# Editing a nanobody against UPF0102 protein BABL1_gene_376

The target is UPF0102 protein BABL1_gene_376 from Candidatus Dependentiae, or possibly one domain of it. The binder, a 115-residue nanobody, starts out against a helix and a neighbouring strand. Every structure, and every gain, loss or tie reported here, is computed rather than measured.

Target sequence: MKDKITLGLEGENLVAQYLEDKGFEIIDKNYRTKYGEIDIIARNNDLISFVEVKLRQNPKFYLSDLISLSKQNKIIRTALNYTMVKGLSNYILRFDVALVEVFNDTVNINYIENAFTKLD

Starting nanobody: QVQLQESGGGLVQAGGSLRLSCAASGSGTSRRSMTWYRQAPGKQREWVATMYSSSLPSYASSVEGRFTLSRDNAKNTVYLQMNSLKPEDTAVYYCNLYRKGQSYWGQGTQVTVSS

Computed backbone of the complex, before any changes:
Amino acid sequence: MKDKITLGLEGENLVAQYLEDKGFEIIDKNYRTKYGEIDIIARNNDLISFVEVKLRQNPKFYLSDLISLSKQNKIIRTALNYTMVKGLSNYILRFDVALVEVFNDTVNINYIENAFTKLD
Amino acid sequence: QVQLQESGGGLVQAGGSLRLSCAASGSGTSRRSMTWYRQAPGKQREWVATMYSSSLPSYASSVEGRFTLSRDNAKNTVYLQMNSLKPEDTAVYYCNLYRKGQSYWGQGTQVTVSS
């Protein structure tokens, strides 16, 4: 039986490969600051996508509760810190969610572009 | 036609080292991400490590710190340096290349770690 940490890292790898197949370059993973954490950071031309990966072994109808406002704010603050530290301030920033759904040993990725935005 | 050729497997004592190679050939394989999986008898195939096209490596927690990926772009080859080998690392190791929604697999190379 795979533990939760191993399953989460495997899911992140699958999402990263999915993004590469869509033309993204994986520029960082598991970026952590005092403000929060970002699972995958990927770049395509002038776009940087900050991706939250959610592992779901038993999918439900709760798509509206994917990421709390508190978590969204932590991700946004962490992303802004990343762009400042890495000198990437001129990029378009996008915040995505990737759902890794497991059914009977079948794995699907439901990728949600622009899952949330920085308002104001 | 994508082809993957693995090599470097063998029998080694616990605590020893091996270096696996996976050479990719065929259209569209240059500098693509390449992944190592392993499968022990009676177990599901498990992800070991991936070298992304950016040359960023990623490892499963069970091997992090002991296994190291490297890439030789001129030979279109990814290497897996396996150190501090344990009997639980015994498996057939498979190379995988993912491209345009499709996986390509090598034939596998046996790694056996004796106590």

Numbering is sequential along each chain and follows no antibody scheme. The target helix presents Asn13, Gln17, Glu20 and Asp21, and the strand presents Ile26, Asp28 and Lys29. All edits are in the nanobody. Each mutant is made from and compared with the reference, the best design so far.

## Ser58 to Met

Ser58, in CDR2, grazes target Lys29. The Met mutant is expected to bind far more weakly than the reference. It has no reliable pose, perhaps because a long side chain lacks room here.

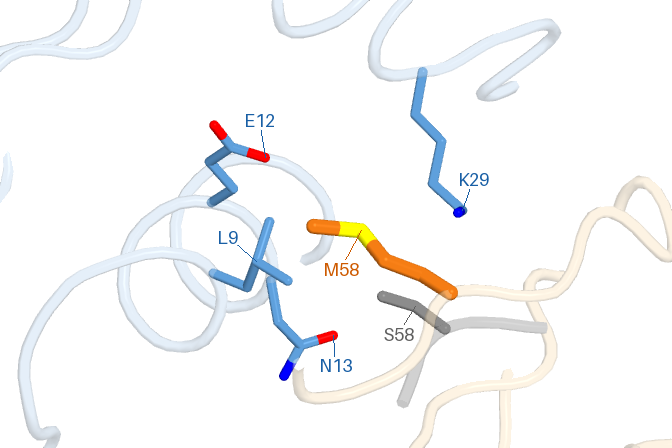
Ser58 to Met near target Asn13 and Lys29, with the old side chain gray, the new one orange and target residues blue. Dashes in these pictures mark polar contacts in a single prediction; only those that persist from model to model count as bonds in the text.

## Ser33 to Arg, Leu56 to Gly, Tyr59 to Trp

Ser33, in CDR1, hydrogen-bonds to target Glu20. In CDR2, Leu56 rests on target Asp28 and Lys29, and Tyr59 brushes Leu9. For predicted binding, the combination is highly detrimental. No dependable pose emerges; crowding at 33 or lost packing at 56 could be responsible.

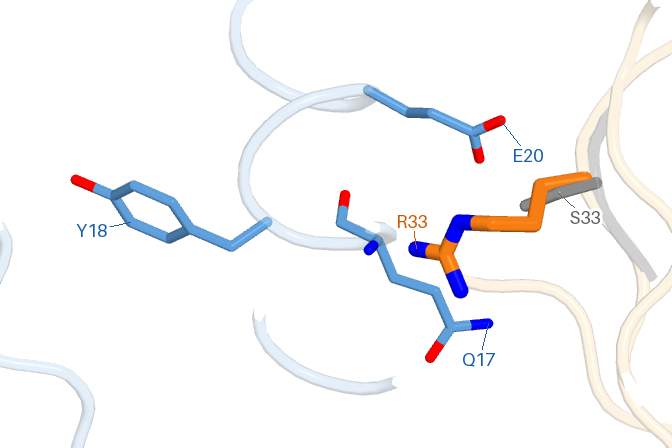
Ser33 to Arg, laid onto the earlier design's pose, near target Gln17, Tyr18 and Glu20.

## Ser53 to Arg

Ser53, in CDR2, hydrogen-bonds to target Glu20 through both backbone and side chain. The Arg mutant is predicted to bind better and becomes the reference. Only the backbone bond remains, but binder Ser33 gains a bond to target Gln17 and binder Thr50 packs against Asn13. Arg forms no salt bridge, so the benefit may come from a better seating of the loops.

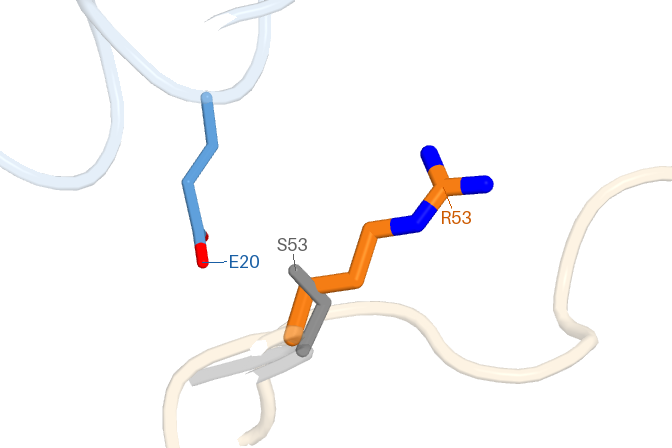
Ser53 to Arg beside target Glu20.

## Leu56 to Gln, Ser58 to Asp

In this reference, Leu56 lies against target Ile26 and Asp28, and Ser58 against Lys29. The mutant is expected to bind far more weakly. Its placement is uncertain. Polar Gln may cover Ile26 poorly, and Asp adds negative charge near an already acidic surface.

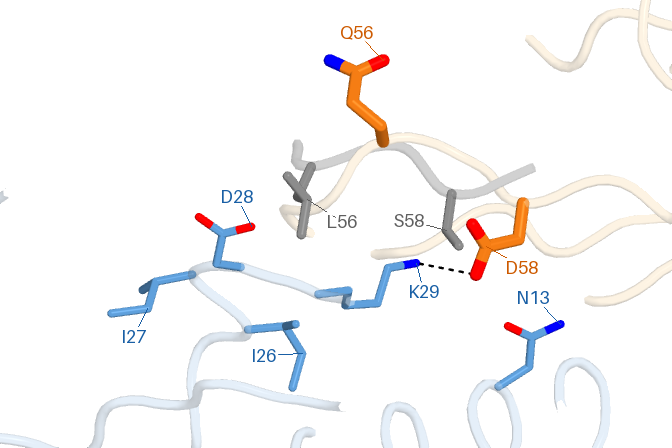
Leu56 to Gln and Ser58 to Asp near target Ile26, Asp28 and Lys29.

## Tyr52 to Leu

Tyr52, in CDR2, hydrogen-bonds to target Asn13 and packs against Ala16, Glu20, Ile26 and Lys29, bridging helix and strand. Leu is detrimental to modelled binding. It retains Ala16, Glu20 and Lys29 but loses the other two. Binder Ser33 and Thr50 also lose bonds to the helix, which new bonds from Ser58 and Ser61 apparently fail to offset in this setting.

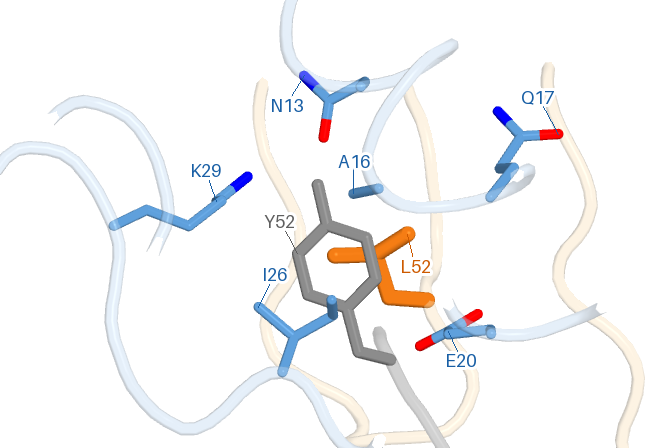
Tyr52 to Leu among target Asn13, Ala16, Glu20, Ile26 and Lys29.

## Ser33 to Arg, Tyr52 to Val

Ser33 bonds to target Gln17 and Glu20, while Tyr52 spans helix and strand. The mutant is predicted to bind far worse. It finds no convincing pose. Val may be too short to bridge the gap, and Arg too large for Ser's place.

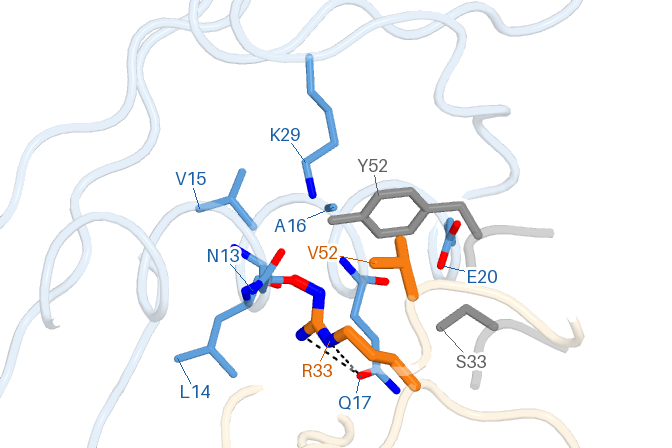
Tyr52 to Val and Ser33 to Arg near target Asn13, Ala16, Gln17 and Glu20.

## Leu56 to Phe, Tyr98 to Lys

Leu56 covers target Ile26 and Asp28, and Tyr98, in CDR3, lies on Gln17 and Asp21. This mutant is computed to bind much more weakly than the reference. Phe shifts onto target Ile27, Asp28 and Lys29, while Lys hardly reaches Leu14 and Gln17. Binder Lys100 loses its backbone bond to Asp21, suggesting a loosened CDR3, and binder Ser33 and Ser54 each lose a contact.

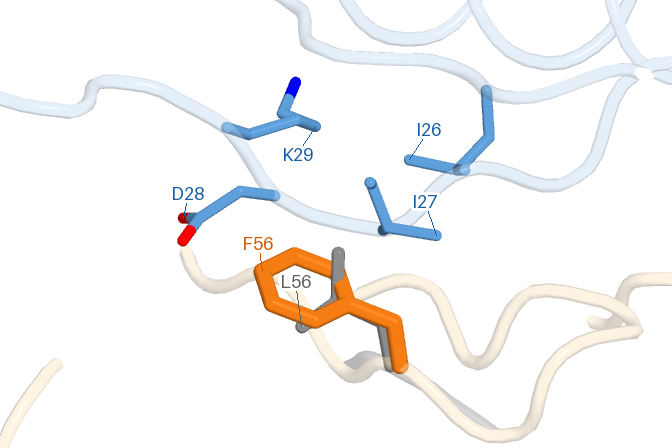
Leu56 to Phe along target Ile26 to Lys29.

## Ser54 to Asn, Leu56 to Asn

Ser54, in CDR2, touches target Glu25 and bonds to the backbone of Ile26, which Leu56 also contacts. The pair is computed to be highly detrimental to binding. No pose is trustworthy, possibly because short, polar Asn cannot replace Leu's nonpolar surface.

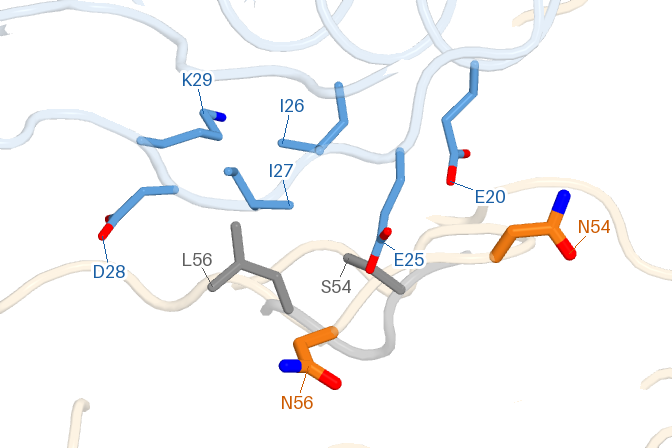
Ser54 to Asn and Leu56 to Asn along target Glu25 to Lys29.

## Ser103 to Tyr

Ser103, in CDR3, has no lasting contact with the target. The Tyr mutant is predicted to bind worse. The ring reaches target Leu14, but binder Ser33 loses its bond to Gln17. One added nonpolar contact may be too little to pay for that disturbance.

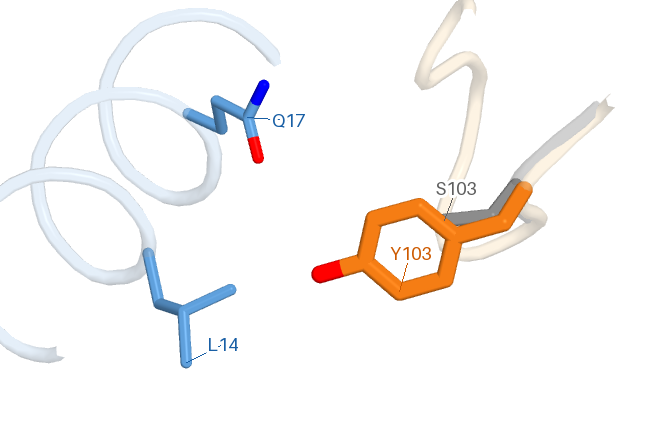
Ser103 to Tyr near target Leu14 and Gln17.

## Ser54 to Asn, Tyr98 to Phe

Ser54 holds the edge of the target strand, and Tyr98 rests on target Gln17 and Asp21. Weaker binding is expected of this mutant. Asn keeps Ser's contacts and adds a bond to Glu25, while Phe keeps Gln17 but loses Asp21. These small changes do not clearly explain the decline.

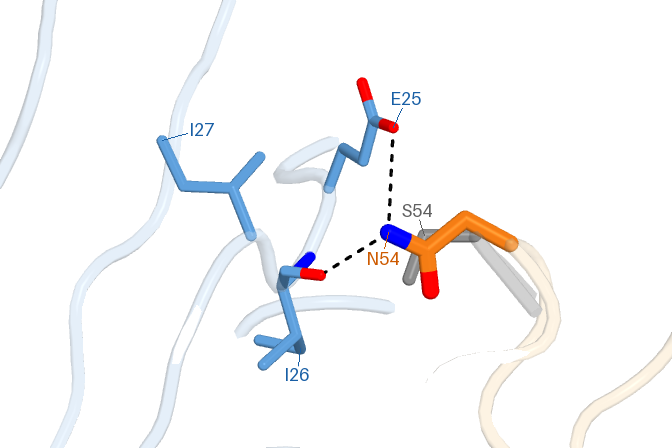
Ser54 to Asn beside target Glu25, Ile26 and Ile27.

## Arg53 to Ile, Tyr98 to Phe, Lys100 to Glu

Arg53 and Lys100 bond through their backbones to target Glu20 and Asp21, respectively, and Tyr98 touches Gln17 and Asp21. For predicted binding, the set is neutral, and the reference stands. Both backbone bonds survive, Ile packs against Glu20, and Phe retains only Gln17. Backbone bonds need no particular side chain, which may explain why even a charge reversal is tolerated.

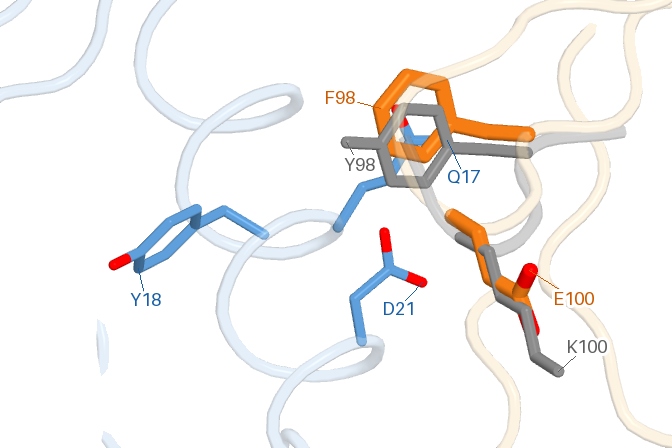
Tyr98 to Phe and Lys100 to Glu near target Gln17, Tyr18 and Asp21.

## Leu56 to Glu, Tyr98 to Arg

Leu56 sits on target Ile26 and Asp28, and Tyr98 on Gln17 and Asp21. The mutant is modelled to bind far worse. It has no settled pose. Two packing residues become charged, and Glu may also be repelled by Asp28.

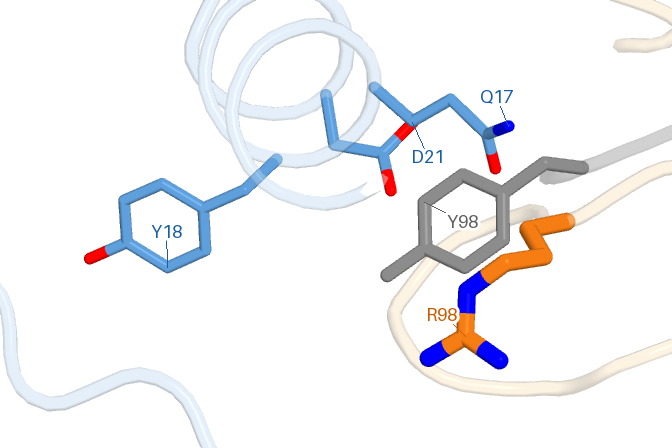
Tyr98 to Arg near target Gln17, Tyr18 and Asp21.

## Ser54 to Ala, Leu56 to Ala, Gly101 to His

Ser54 and Leu56 meet at target Ile26, and the backbone of Gly101, in CDR3, bonds to target Asp21. Binding is expected to be far weaker. The complex cannot be placed with confidence. Removing a hydroxyl and most of Leu plausibly releases the strand, though His may contribute.

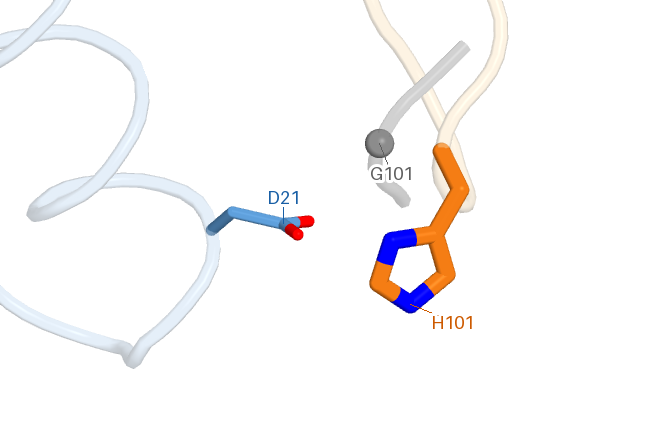
Gly101 to His, laid onto the earlier design's pose, beside target Asp21.

## Ser54 to Arg, Leu56 to Phe

Ser54 contacts target Glu25 and Ile26, and Leu56 contacts Ile26 and Asp28. The edits are highly detrimental to predicted binding. No reliable pose results, perhaps because two larger side chains crowd the strand.

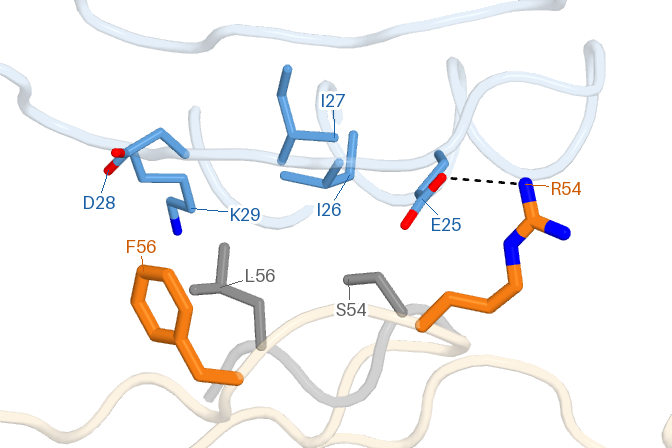
Leu56 to Phe and Ser54 to Arg along target Glu25 to Lys29.

## Tyr52 to Leu, Tyr98 to Phe, Gly101 to Leu

Tyr52 bridges the target's helix and strand, Tyr98 lies on target Gln17 and Asp21, and Gly101 bonds to Asp21. The mutant is predicted to bind better and becomes the reference.

Leu52 packs against target Ala16, Ile26 and Lys29. Phe98 now reaches Leu14 and Val107 as well as Gln17, and Leu101 exchanges the backbone bond for packing on Tyr18 and Ile109. In the framework, binder Tyr37 bonds to target Glu10 and binder Arg45 forms a salt bridge with Asp105, although binder Ser33 and Thr35 lose their bonds to Gln17. Burial of the nonpolar patch by CDR3 plausibly drives the gain. Leu101 is the only edit not seen before, but it is never tested alone.

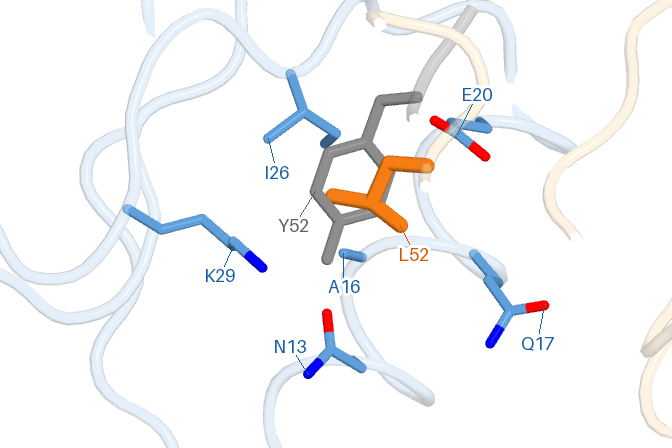
Tyr52 to Leu among target Asn13, Ala16, Ile26 and Lys29.

## Arg32 to Gln, Arg99 to Ile, Leu101 to Arg

Arg32, in CDR1, forms a salt bridge with target Asp21, which Arg99 only skims, and Leu101 covers target Tyr18 and Ile109. Much weaker binding is expected. The pose is unresolved. Losing the salt bridge and putting a charge on the nonpolar patch could both be costly.

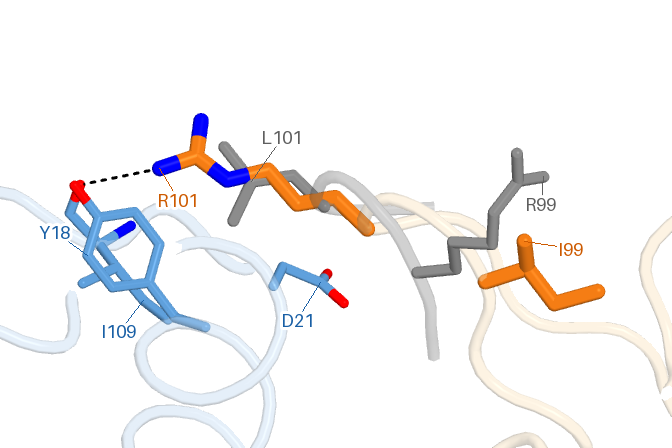
Leu101 to Arg and Arg99 to Ile near target Tyr18, Asp21 and Ile109.

## Leu56 to Val, Tyr59 to Trp

Leu56 packs against target Ile26 and Asp28, and Tyr59 grazes Leu9. The pair is detrimental to modelled binding. Val makes no persistent contact, probably being too short, and Trp still only brushes Leu9.

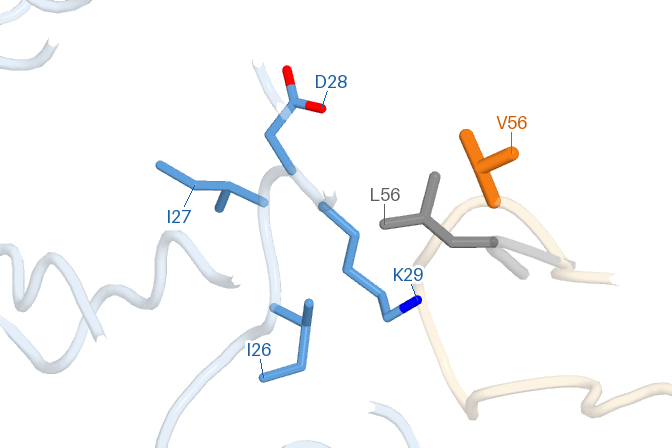
Leu56 to Val near target Ile26 and Asp28.

## Ser33 to Asp, Leu52 to Met, Phe98 to Gln

Ser33 touches target Gln17 and bonds to Glu20. Leu52 contacts target Ala16, Ile26 and Lys29, and Phe98 contacts Leu14, Gln17 and Val107. The mutant is predicted to bind far worse. No credible pose appears. Asp may repel Glu20, and Gln may leave the nonpolar patch poorly covered.

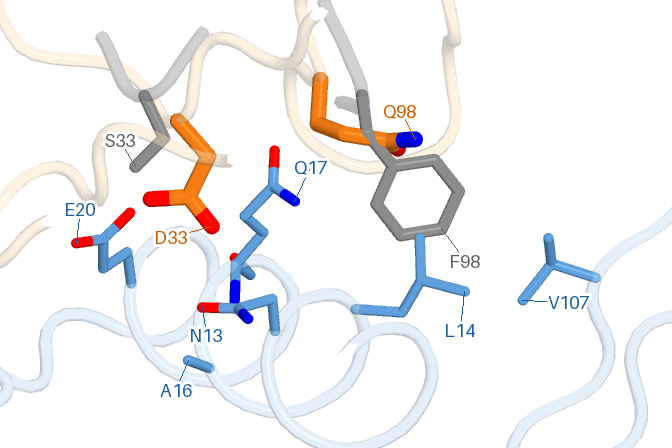
Phe98 to Gln and Ser33 to Asp, laid onto the earlier design's pose, near target Leu14, Gln17, Glu20 and Val107.

## Thr35 to Asn, Ser103 to Tyr

Thr35, in CDR1, now scarcely reaches target Gln17, and Ser103 has no stable partner. The mutant is predicted to bind more strongly and becomes the reference. Asn restores a hydrogen bond to Gln17, and Tyr packs against target Leu14, Asp105 and Val107. Tyr103 reached only Leu14 earlier, so the remodelled CDR3 may position it better, although its contribution cannot be separated from that of Asn35.

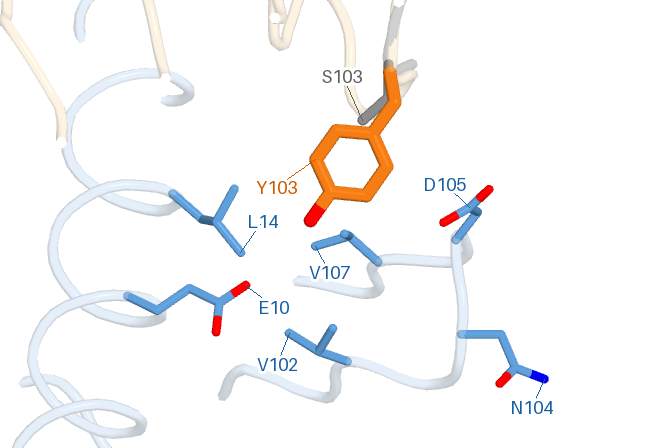
Ser103 to Tyr near target Leu14, Asp105 and Val107.

## What the predictions favor

The best design carries Thr35 to Asn, Tyr52 to Leu, Ser53 to Arg, Tyr98 to Phe, Gly101 to Leu and Ser103 to Tyr. Its interface is modelled with confidence, and it is predicted to bind far better than the start.

Final nanobody: QVQLQESGGGLVQAGGSLRLSCAASGSGTSRRSMNWYRQAPGKQREWVATMLRSSLPSYASSVEGRFTLSRDNAKNTVYLQMNSLKPEDTAVYYCNLFRKLQYYWGQGTQVTVSS

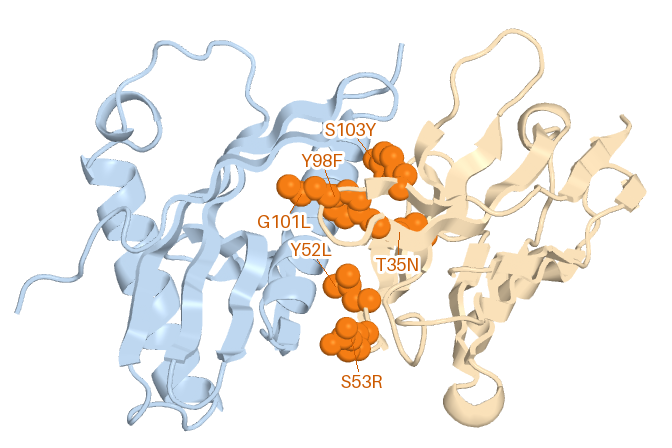
The final complex, with the target pale blue, the binder pale orange and side chains that differ from the start as orange spheres.

The predictions favor aromatic or nonpolar side chains at binder positions 98, 101 and 103, covering target Leu14, Tyr18, Val107 and Ile109. Along the polar face of the helix, they favor binder Asn35 at target Gln17, Ser33 at Glu20 and Arg32 at Asp21. Positions 53 and 100 bond through the backbone and appear more tolerant.

At the target strand, they favor binder Leu56 flanked by the small Ser54 and Ser58. Every mutant replacing Leu56 fares worse, though each carries other edits too. Leu52 and Tyr103 each lower predicted binding alone yet belong to the best design, so their value seems to depend on accompanying edits. The predictions argue against bulk at 58 and, less directly, against charged side chains at 33, 98 and 101 or a polar one at 56.